Interviewer: The target is the Gordonia antitoxin Xre/MbcA/ParS-like toxin-binding domain-containing protein, possibly just one domain: MEGNSFQQAVTASPATMTFTIVDVLSIDTAAAAVGVSDPRTLRNWATGNQNLRQRALVRLTVVFQIVQELQSVLSDLQVRQWFTTINPTLNYRSVLRVLDEDPIEMTAPQLLRYATEFAAQVQAGTAAVRAGDQTIGR

The starting design is a 75-residue minibinder: SDEEIRRFVENLDRFARGEIEVEDILKEFFSLIDDAGGDAASVIRSASEEAAKSPNARALASRIAKMAKFSDRRQ

In silico complex, binder last:
């Protein structure tokens, strides 16, 4: 049974966040998501060779949180597709386009909520399939 | 060099156990590539061959593949 009082404070470093999003999204998609034009910047973040400005750190953290949320229910390829696919819910923009065009302060709560709701829908669909299988024995 | 590759592969296990930071394991990986004249493919191949000798071969190969995603291909 899921423990409801379990509290885990997870603090990921910028290097860890960068490593994770490059692994899941590929270097080019990760660079686009965090708003850097040269993917080699991500190498500098991952090795600690460059301090991140506050705005870059906010974007990196938001992207990392979205990736973490989706990884619980999606493959790496599916997570990358979630960022790149044109989405009617986003007025026919991709998540990448929204991140590029809109202020992160305005879009981060919406995208995080969208990712959380998407993950919950995937989990609910999985549970419904399992429940259907078990009712066969009735 | 063979010794540097072997050390890197050993350090991948330590990284997985939290004994080595992300920054440090990636610095080691990129240093190997620099020492090979930028030939990331050669480094990845050598590390994969070394990883195959370990009882953790599958996990090590996965970690090498993750780091390879940072590498730029020549041309």
């Amino acid at each position: 049974m899921e423990g409801n009082s379990f509290q885990q404070a997870v603090t990921a470093s910028p290097a860890t966040m960068t490593f994770t999003i490059v692994d899941v999204l590929s270097i080019d998609t990760a660079a686009a998501a965090v708003g850097v034009s040269d993917p080699r910047t991500l190498r500098n973040w991952a090795t600690g060779n460059q301090n991140l400005r506050q705005r870059a750190l906010v974007r990196l953290t938001v992207v990392f949180q979205i990736v973490q949320e989706l990884q619980s229910v999606l493959s790496d390829l599916q997570v990358r597709q979630w960022f790149t696919t044109i989405n009617p819910t986003l007025n026919y923009r991709s998540v990448l386009r929204v991140l590029d065009e809109d202020p992160i302060e305005m879009t981060a709560p919406q995208l995080l909520r969208y990712a959380t709701e998407f993950a919950a829908q995937v989990q609910a669909g999985t549970a419904a399939v399992r429940a259907g299988d078990q009712t066969i024995g009735r | 060099s063979d010794e540097e590759i072997r050390r890197f592969v050993e350090n991948l296990d330590r990284f997985a156990r939290g004994e080595i930071e992300v920054e440090d394991i990636l610095k080691e990986f990129f240093s190997l590539i620099d020492d090979a004249g930028g030939d990331a493919a050669s480094v990845i191949r050598s590390a994969s061959e070394e990883a195959a000798k370990s009882p953790n071969a599958r996990a090590l190969a996965s970690r090498i593949a993750k780091m390879a995603k940072f590498s730029d291909r020549r041309q």

Where do they meet?

Designer: On a mostly helical patch of the target, where Ala15, Phe19, Val22 and Ala46 offer nonpolar surface beside Asp23, Arg43 and Thr47. The binder approaches mainly with its second and fourth helices. All structures and outcomes here are computed predictions, not measurements.

Interviewer: Replacements are in the binder, with the best design so far as the reference. After valine 22 to isoleucine, leucine 26 to phenylalanine, alanine 41 to glutamate and isoleucine 64 to valine, does it bind more or less avidly?

Designer: Far less avidly, the prediction says. Val22 originally touches target Ala15 and Phe19, and Leu26 touches Ala46. A ring at 26 might crowd that spot, but no reliable complex emerges to show it.

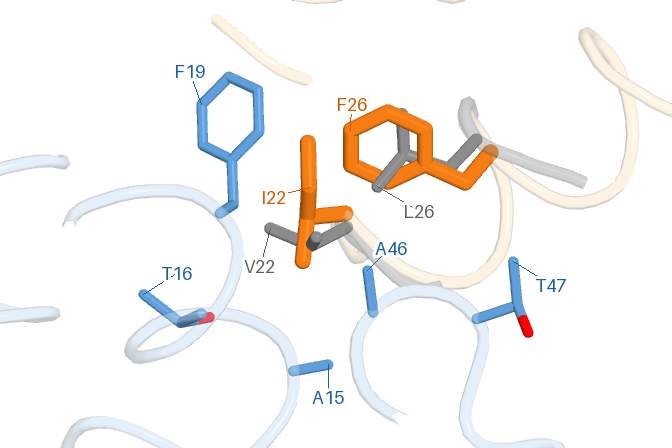
Positions 22 and 26, old side chains in gray and new isoleucine and phenylalanine in orange, near target Ala15, Phe19 and Ala46 in blue. Dashes in these pictures mark polar contacts in a single prediction; the text goes by what most predictions agree on, which may be fewer bonds.

Interviewer: Is the candidate with phenylalanine 15 to tyrosine, leucine 26 to phenylalanine, lysine 27 to leucine and phenylalanine 70 to leucine a weaker or stronger partner?

Designer: Much weaker, by prediction, with no dependable placement. All four original residues touch the target, Phe70 most broadly, reaching from Phe19 to Arg43, so I can't single one out.

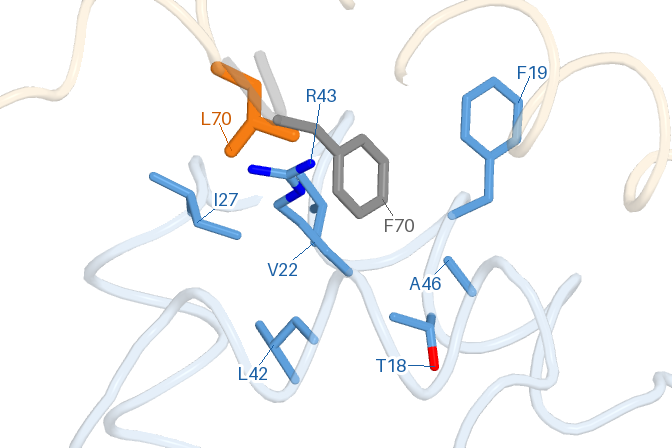
Phenylalanine 70 to leucine, overlaid on the reference pose, with target Phe19, Val22 and Arg43.

Interviewer: Judge methionine 67 to phenylalanine with serine 71 to valine: does binding drop?

Designer: Yes, it is predicted to drop. Phe67 extends from target Phe19 to Val22 and Ala46, and Val71 newly meets Ile27 and Arg43. However, the binder shifts, and its Lys66 and Lys69 lose contacts with target Asp23, which may outweigh the gains.

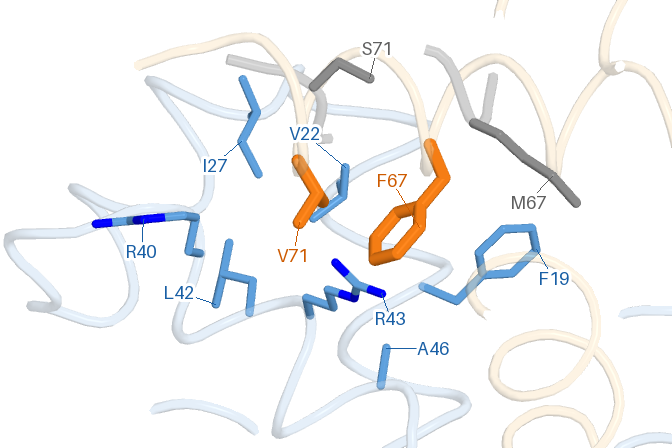
Methionine 67 to phenylalanine and serine 71 to valine, with target Phe19, Ile27 and Arg43.

Interviewer: Suppose we swap valine 22 to isoleucine and alanine 61 to leucine. Is that an upgrade?

Designer: Yes, a predicted upgrade, and the new reference. Ile22, one carbon larger, keeps target Ala15 and Phe19 and adds Thr16, plausibly filling the space better. Leu61 makes no lasting contact, though it could act indirectly. As the binder resettles, its Arg63 replaces Lys69 in pairing with target Asp23.

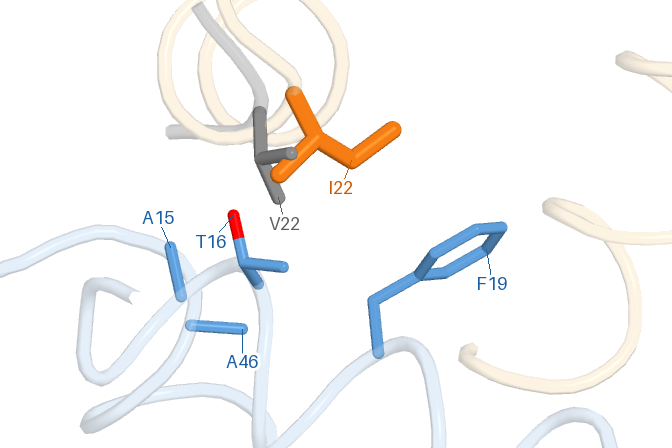
Valine 22 to isoleucine, with target Ala15, Thr16 and Phe19.

Interviewer: With isoleucine 22 to proline, arginine 63 to glutamine, lysine 66 to arginine and methionine 67 to leucine, what happens to binding?

Designer: Predicted binding falls sharply, leaving no trustworthy arrangement. Proline could distort the second helix, and neutral glutamine cannot keep Arg63's salt bridge to target Asp23.

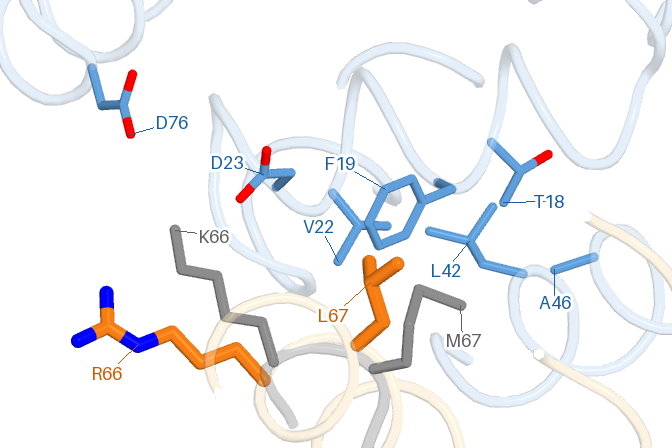
Lysine 66 to arginine and methionine 67 to leucine, overlaid on the reference pose, with target Phe19 and Asp23.

Interviewer: After lysine 66 to asparagine and methionine 67 to isoleucine, is binding more or less avid?

Designer: Far less avid in the model, which cannot place the binder with confidence. Asparagine lacks the charge that pairs Lys66 with target Asp23 and Asp76, and branched isoleucine may fit Phe19 and Val22 less well than flexible methionine.

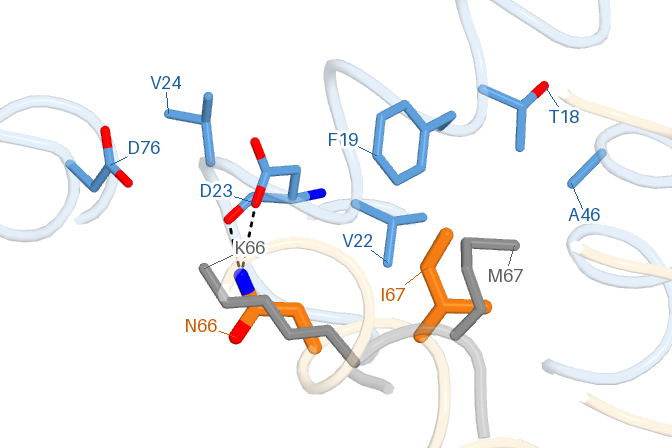
Lysine 66 to asparagine and methionine 67 to isoleucine, with target Phe19, Asp23 and Asp76.

Interviewer: Do glutamate 21 to proline, lysine 27 to arginine, methionine 67 to phenylalanine and phenylalanine 70 to glutamine make a weaker or stronger partner?

Designer: Stronger, the prediction suggests, so all four enter the reference. Arg27 adds a hydrogen bond to the backbone of target Thr47, and Gln70 makes one to that of Ile27. Phe67 spreads across target Phe19, Val22, Arg43 and Ala46, while Pro21 sits in a loop without steady contact. The binder shifts, and its Ser71 and Asp72 engage Arg43. Phe67 featured in a weaker candidate earlier, so its surroundings probably matter.

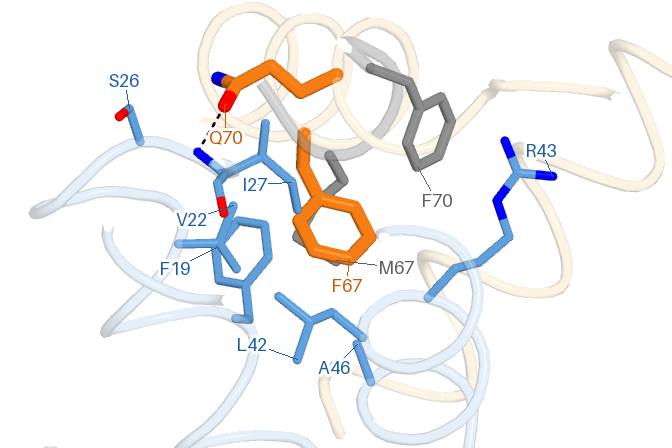
Methionine 67 to phenylalanine and phenylalanine 70 to glutamine, with target Phe19, Ile27 and Ala46.

Interviewer: Judge leucine 26 to isoleucine, phenylalanine 67 to valine, serine 71 to tyrosine and arginine 73 to leucine: does binding drop?

Designer: Yes, steeply, as modelled. Val67 no longer reaches target Arg43 or Ala46. Tyr71 touches more of the target but gives up serine's hydrogen bond to Arg43, and binder Asp72 loses its salt bridge there. Those losses may be the cause.

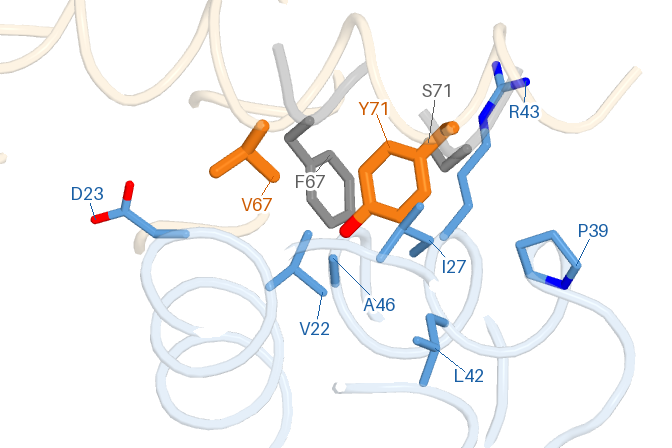
Phenylalanine 67 to valine and serine 71 to tyrosine, with target Val22, Arg43 and Ala46.

Interviewer: Would isoleucine 64 to valine with arginine 74 to serine be an upgrade?

Designer: No, more of a wash in the prediction, so the reference stays. Val64 still rests against target Phe19, and Ser74 trades a glancing contact with Arg40 for one with Pro39.

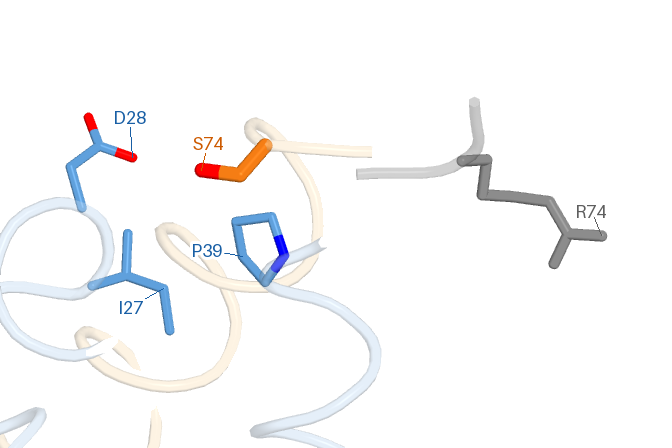
Arginine 74 to serine, the old binder overlaid on the new pose, with target Asp28 and Pro39.

Interviewer: What happens with arginine 27 to lysine, phenylalanine 30 to glutamate, phenylalanine 67 to arginine and alanine 68 to lysine?

Designer: Computed binding decreases greatly, and no convincing complex forms. Two rings that lie against the target become charged side chains, which is probably costly where Phe67 covers nonpolar Phe19, Val22 and Ala46.

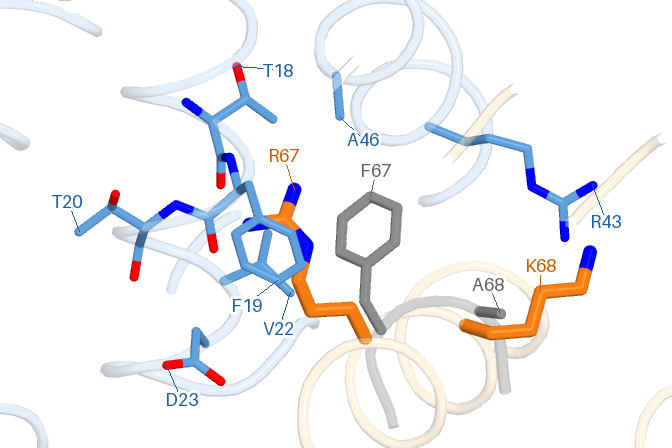
Phenylalanine 67 to arginine and alanine 68 to lysine, overlaid on the reference pose, with target Phe19 and Arg43.

Interviewer: After leucine 26 to glycine and phenylalanine 30 to alanine, does it bind more or less avidly?

Designer: Much less avidly, we'd expect, with the placement left uncertain. Leu26 covers target Phe19 and Ala46, and Phe30 covers Arg43 and Thr47. Removing their bulk presumably hollows out this face, and glycine may also loosen the helix.

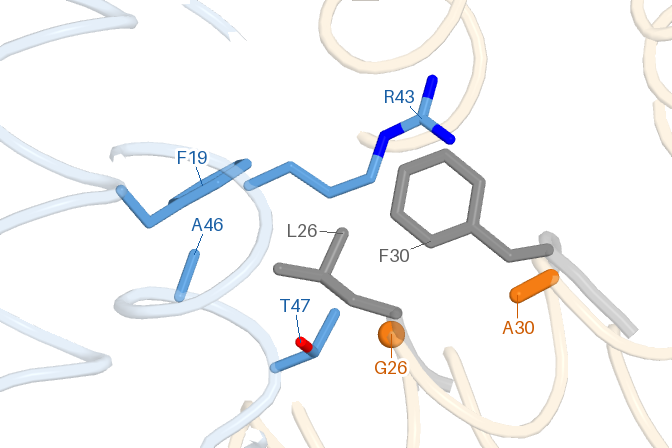
Leucine 26 to glycine and phenylalanine 30 to alanine, overlaid on the reference pose, with target Ala46 and Thr47.

Interviewer: Is the candidate with lysine 53 to arginine and arginine 74 to serine weaker or stronger?

Designer: Apparently neither, by prediction, and it isn't kept. Both lie in loops, and only Arg74's faint contact with target Arg40 disappears.

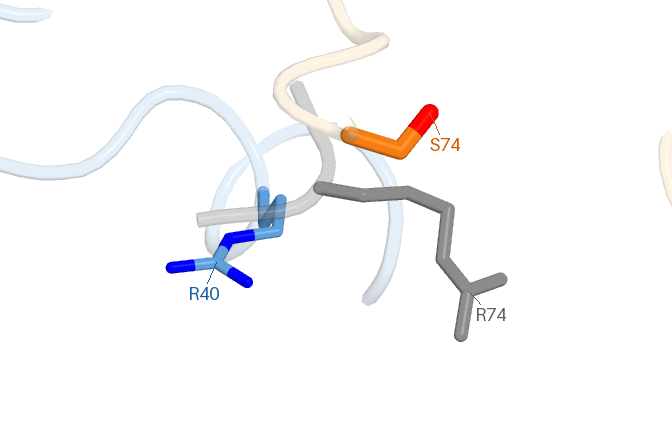
Arginine 74 to serine, with target Arg40.

Interviewer: Judge leucine 26 to phenylalanine with aspartate 72 to glutamate: does binding drop?

Designer: Yes, the modelled binding drops. Phe26 keeps target Phe19 and Ala46 and adds Thr47, while Glu72 preserves the salt bridge to Arg43. These contacts don't explain the decline.

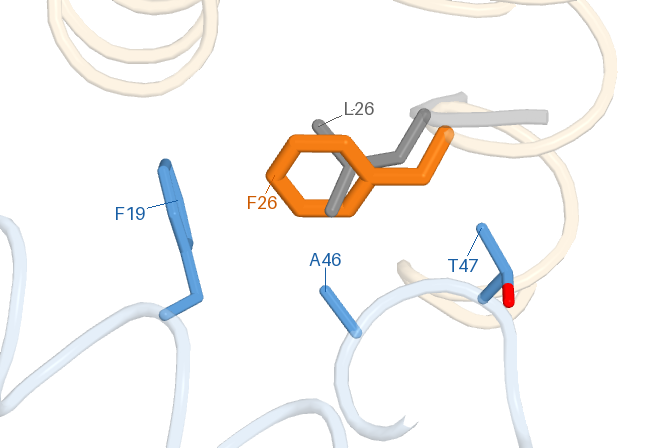
Leucine 26 to phenylalanine, with target Phe19, Ala46 and Thr47.

Interviewer: Suppose we take isoleucine 22 to alanine, leucine 26 to isoleucine, serine 71 to tyrosine and arginine 74 to threonine. An upgrade?

Designer: No, a large predicted downgrade, without a reliable structure. Alanine is probably too short to span target Ala15, Thr16 and Phe19. Ile26 and Tyr71 also appeared together in an earlier poor candidate.

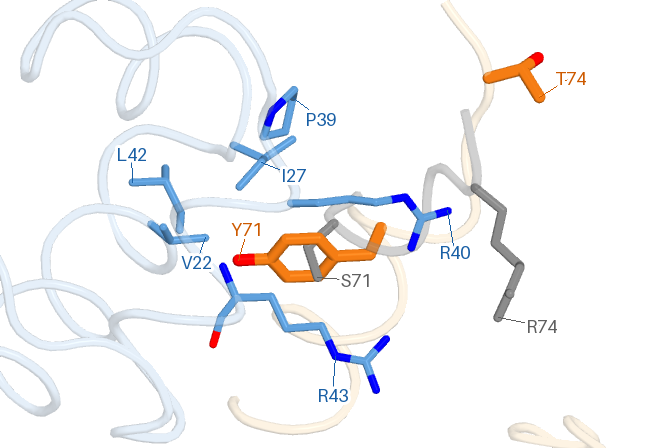
Serine 71 to tyrosine and arginine 74 to threonine, with target Ile27, Arg40 and Arg43.

Interviewer: With isoleucine 64 to methionine and serine 71 to aspartate, what happens to binding?

Designer: It decreases sharply in the prediction. Met64 still touches target Phe19. Asp71 forms a salt bridge with Arg43, but binder Asp72 loses its own, so the neighboring acids may be competing for one partner.

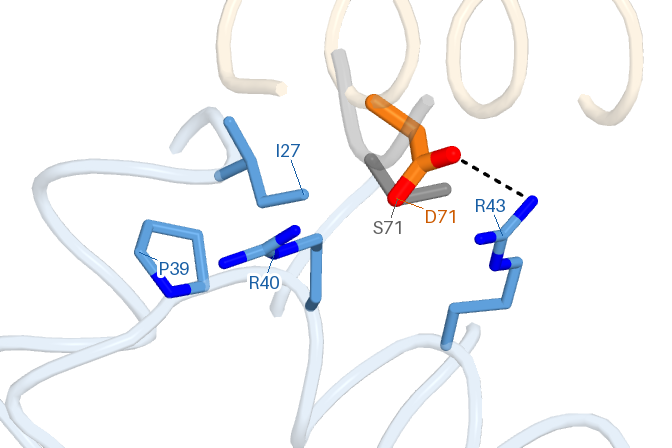
Serine 71 to aspartate, with target Arg40 and Arg43.

Interviewer: After alanine 41 to glutamate and glutamine 70 to phenylalanine, is binding more or less avid?

Designer: Less avid, as computed. Glu41 makes no steady contact. Phe70 reaches target Arg40 and Arg43, but its ring cannot hydrogen-bond to the backbone of Ile27. Binder Ser71 also loses its bond to Arg43, suggesting that glutamine suits this edge better.

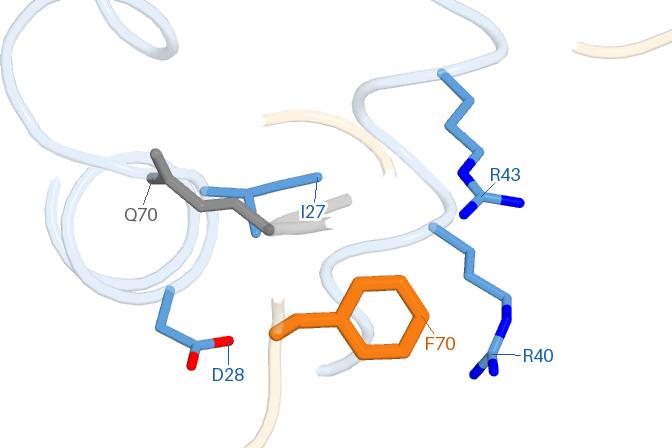
Glutamine 70 to phenylalanine, the old binder overlaid on the new pose, with target Ile27, Arg40 and Arg43.

Interviewer: Do glutamate 4 to alanine, asparagine 56 to aspartate, isoleucine 64 to valine and serine 71 to valine make a weaker or stronger partner?

Designer: Stronger, the model indicates, and this becomes the reference. Ala4 and Asp56 have no lasting target contacts, and Val64 keeps Phe19. Val71 lies against target Arg43 without serine's hydrogen bond, so that bond looks dispensable. The contacts don't reveal where the gain comes from.

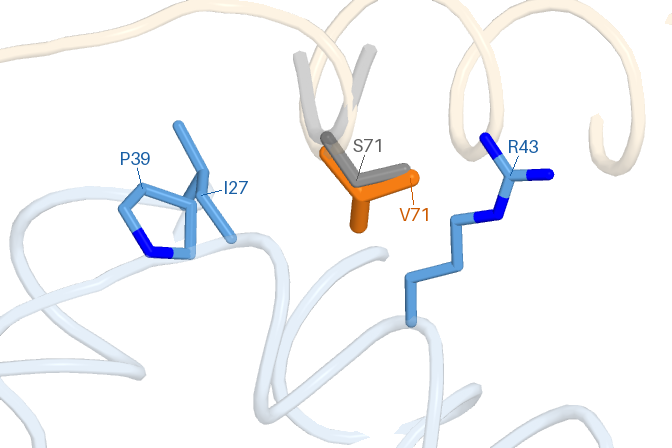
Serine 71 to valine, with target Ile27, Pro39 and Arg43.

Interviewer: Which design is best overall?

Designer: That one, predicted to bind far better than the start, with a confidently modelled interface: SDEAIRRFVENLDRFARGEIPIEDILREFFSLIDDAGGDAASVIRSASEEAAKSPDARALLSRVAKFAKQVDRRQ

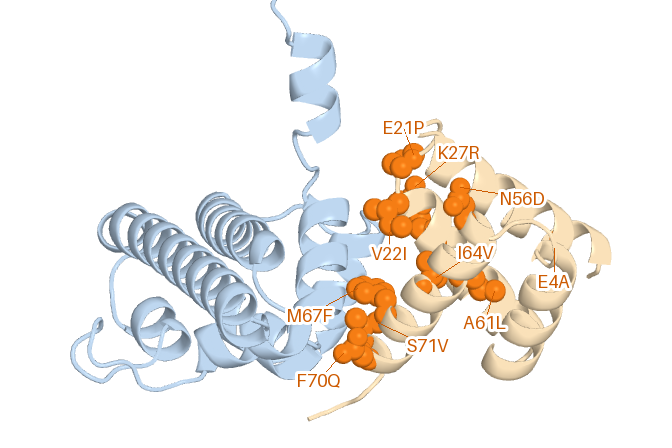
The final complex, target pale blue and binder pale orange, with side chains that differ from the start as orange spheres.

Interviewer: So what does this target want from a binder?

Designer: The predictions favor nonpolar cover over target Phe19 and its neighbors, from binder Ile22, Leu26, Val64 and Phe67, with Phe30 against Arg43 and Thr47. Around that, they favor positive Arg63 and Lys66 by target Asp23, Asp72 pairing with Arg43, and Arg27 and Gln70 bonding to the target's backbone. Position 71 accepts a small, uncharged side chain, and 74 seems tolerant.

They disfavor stripping bulk from 22, 26 or 30, phenylalanine at 26, charge at 30 or 67, valine at 67, removing the positive charges near Asp23, and tyrosine or aspartate at 71. These replacements came in groups, so each preference is an inference.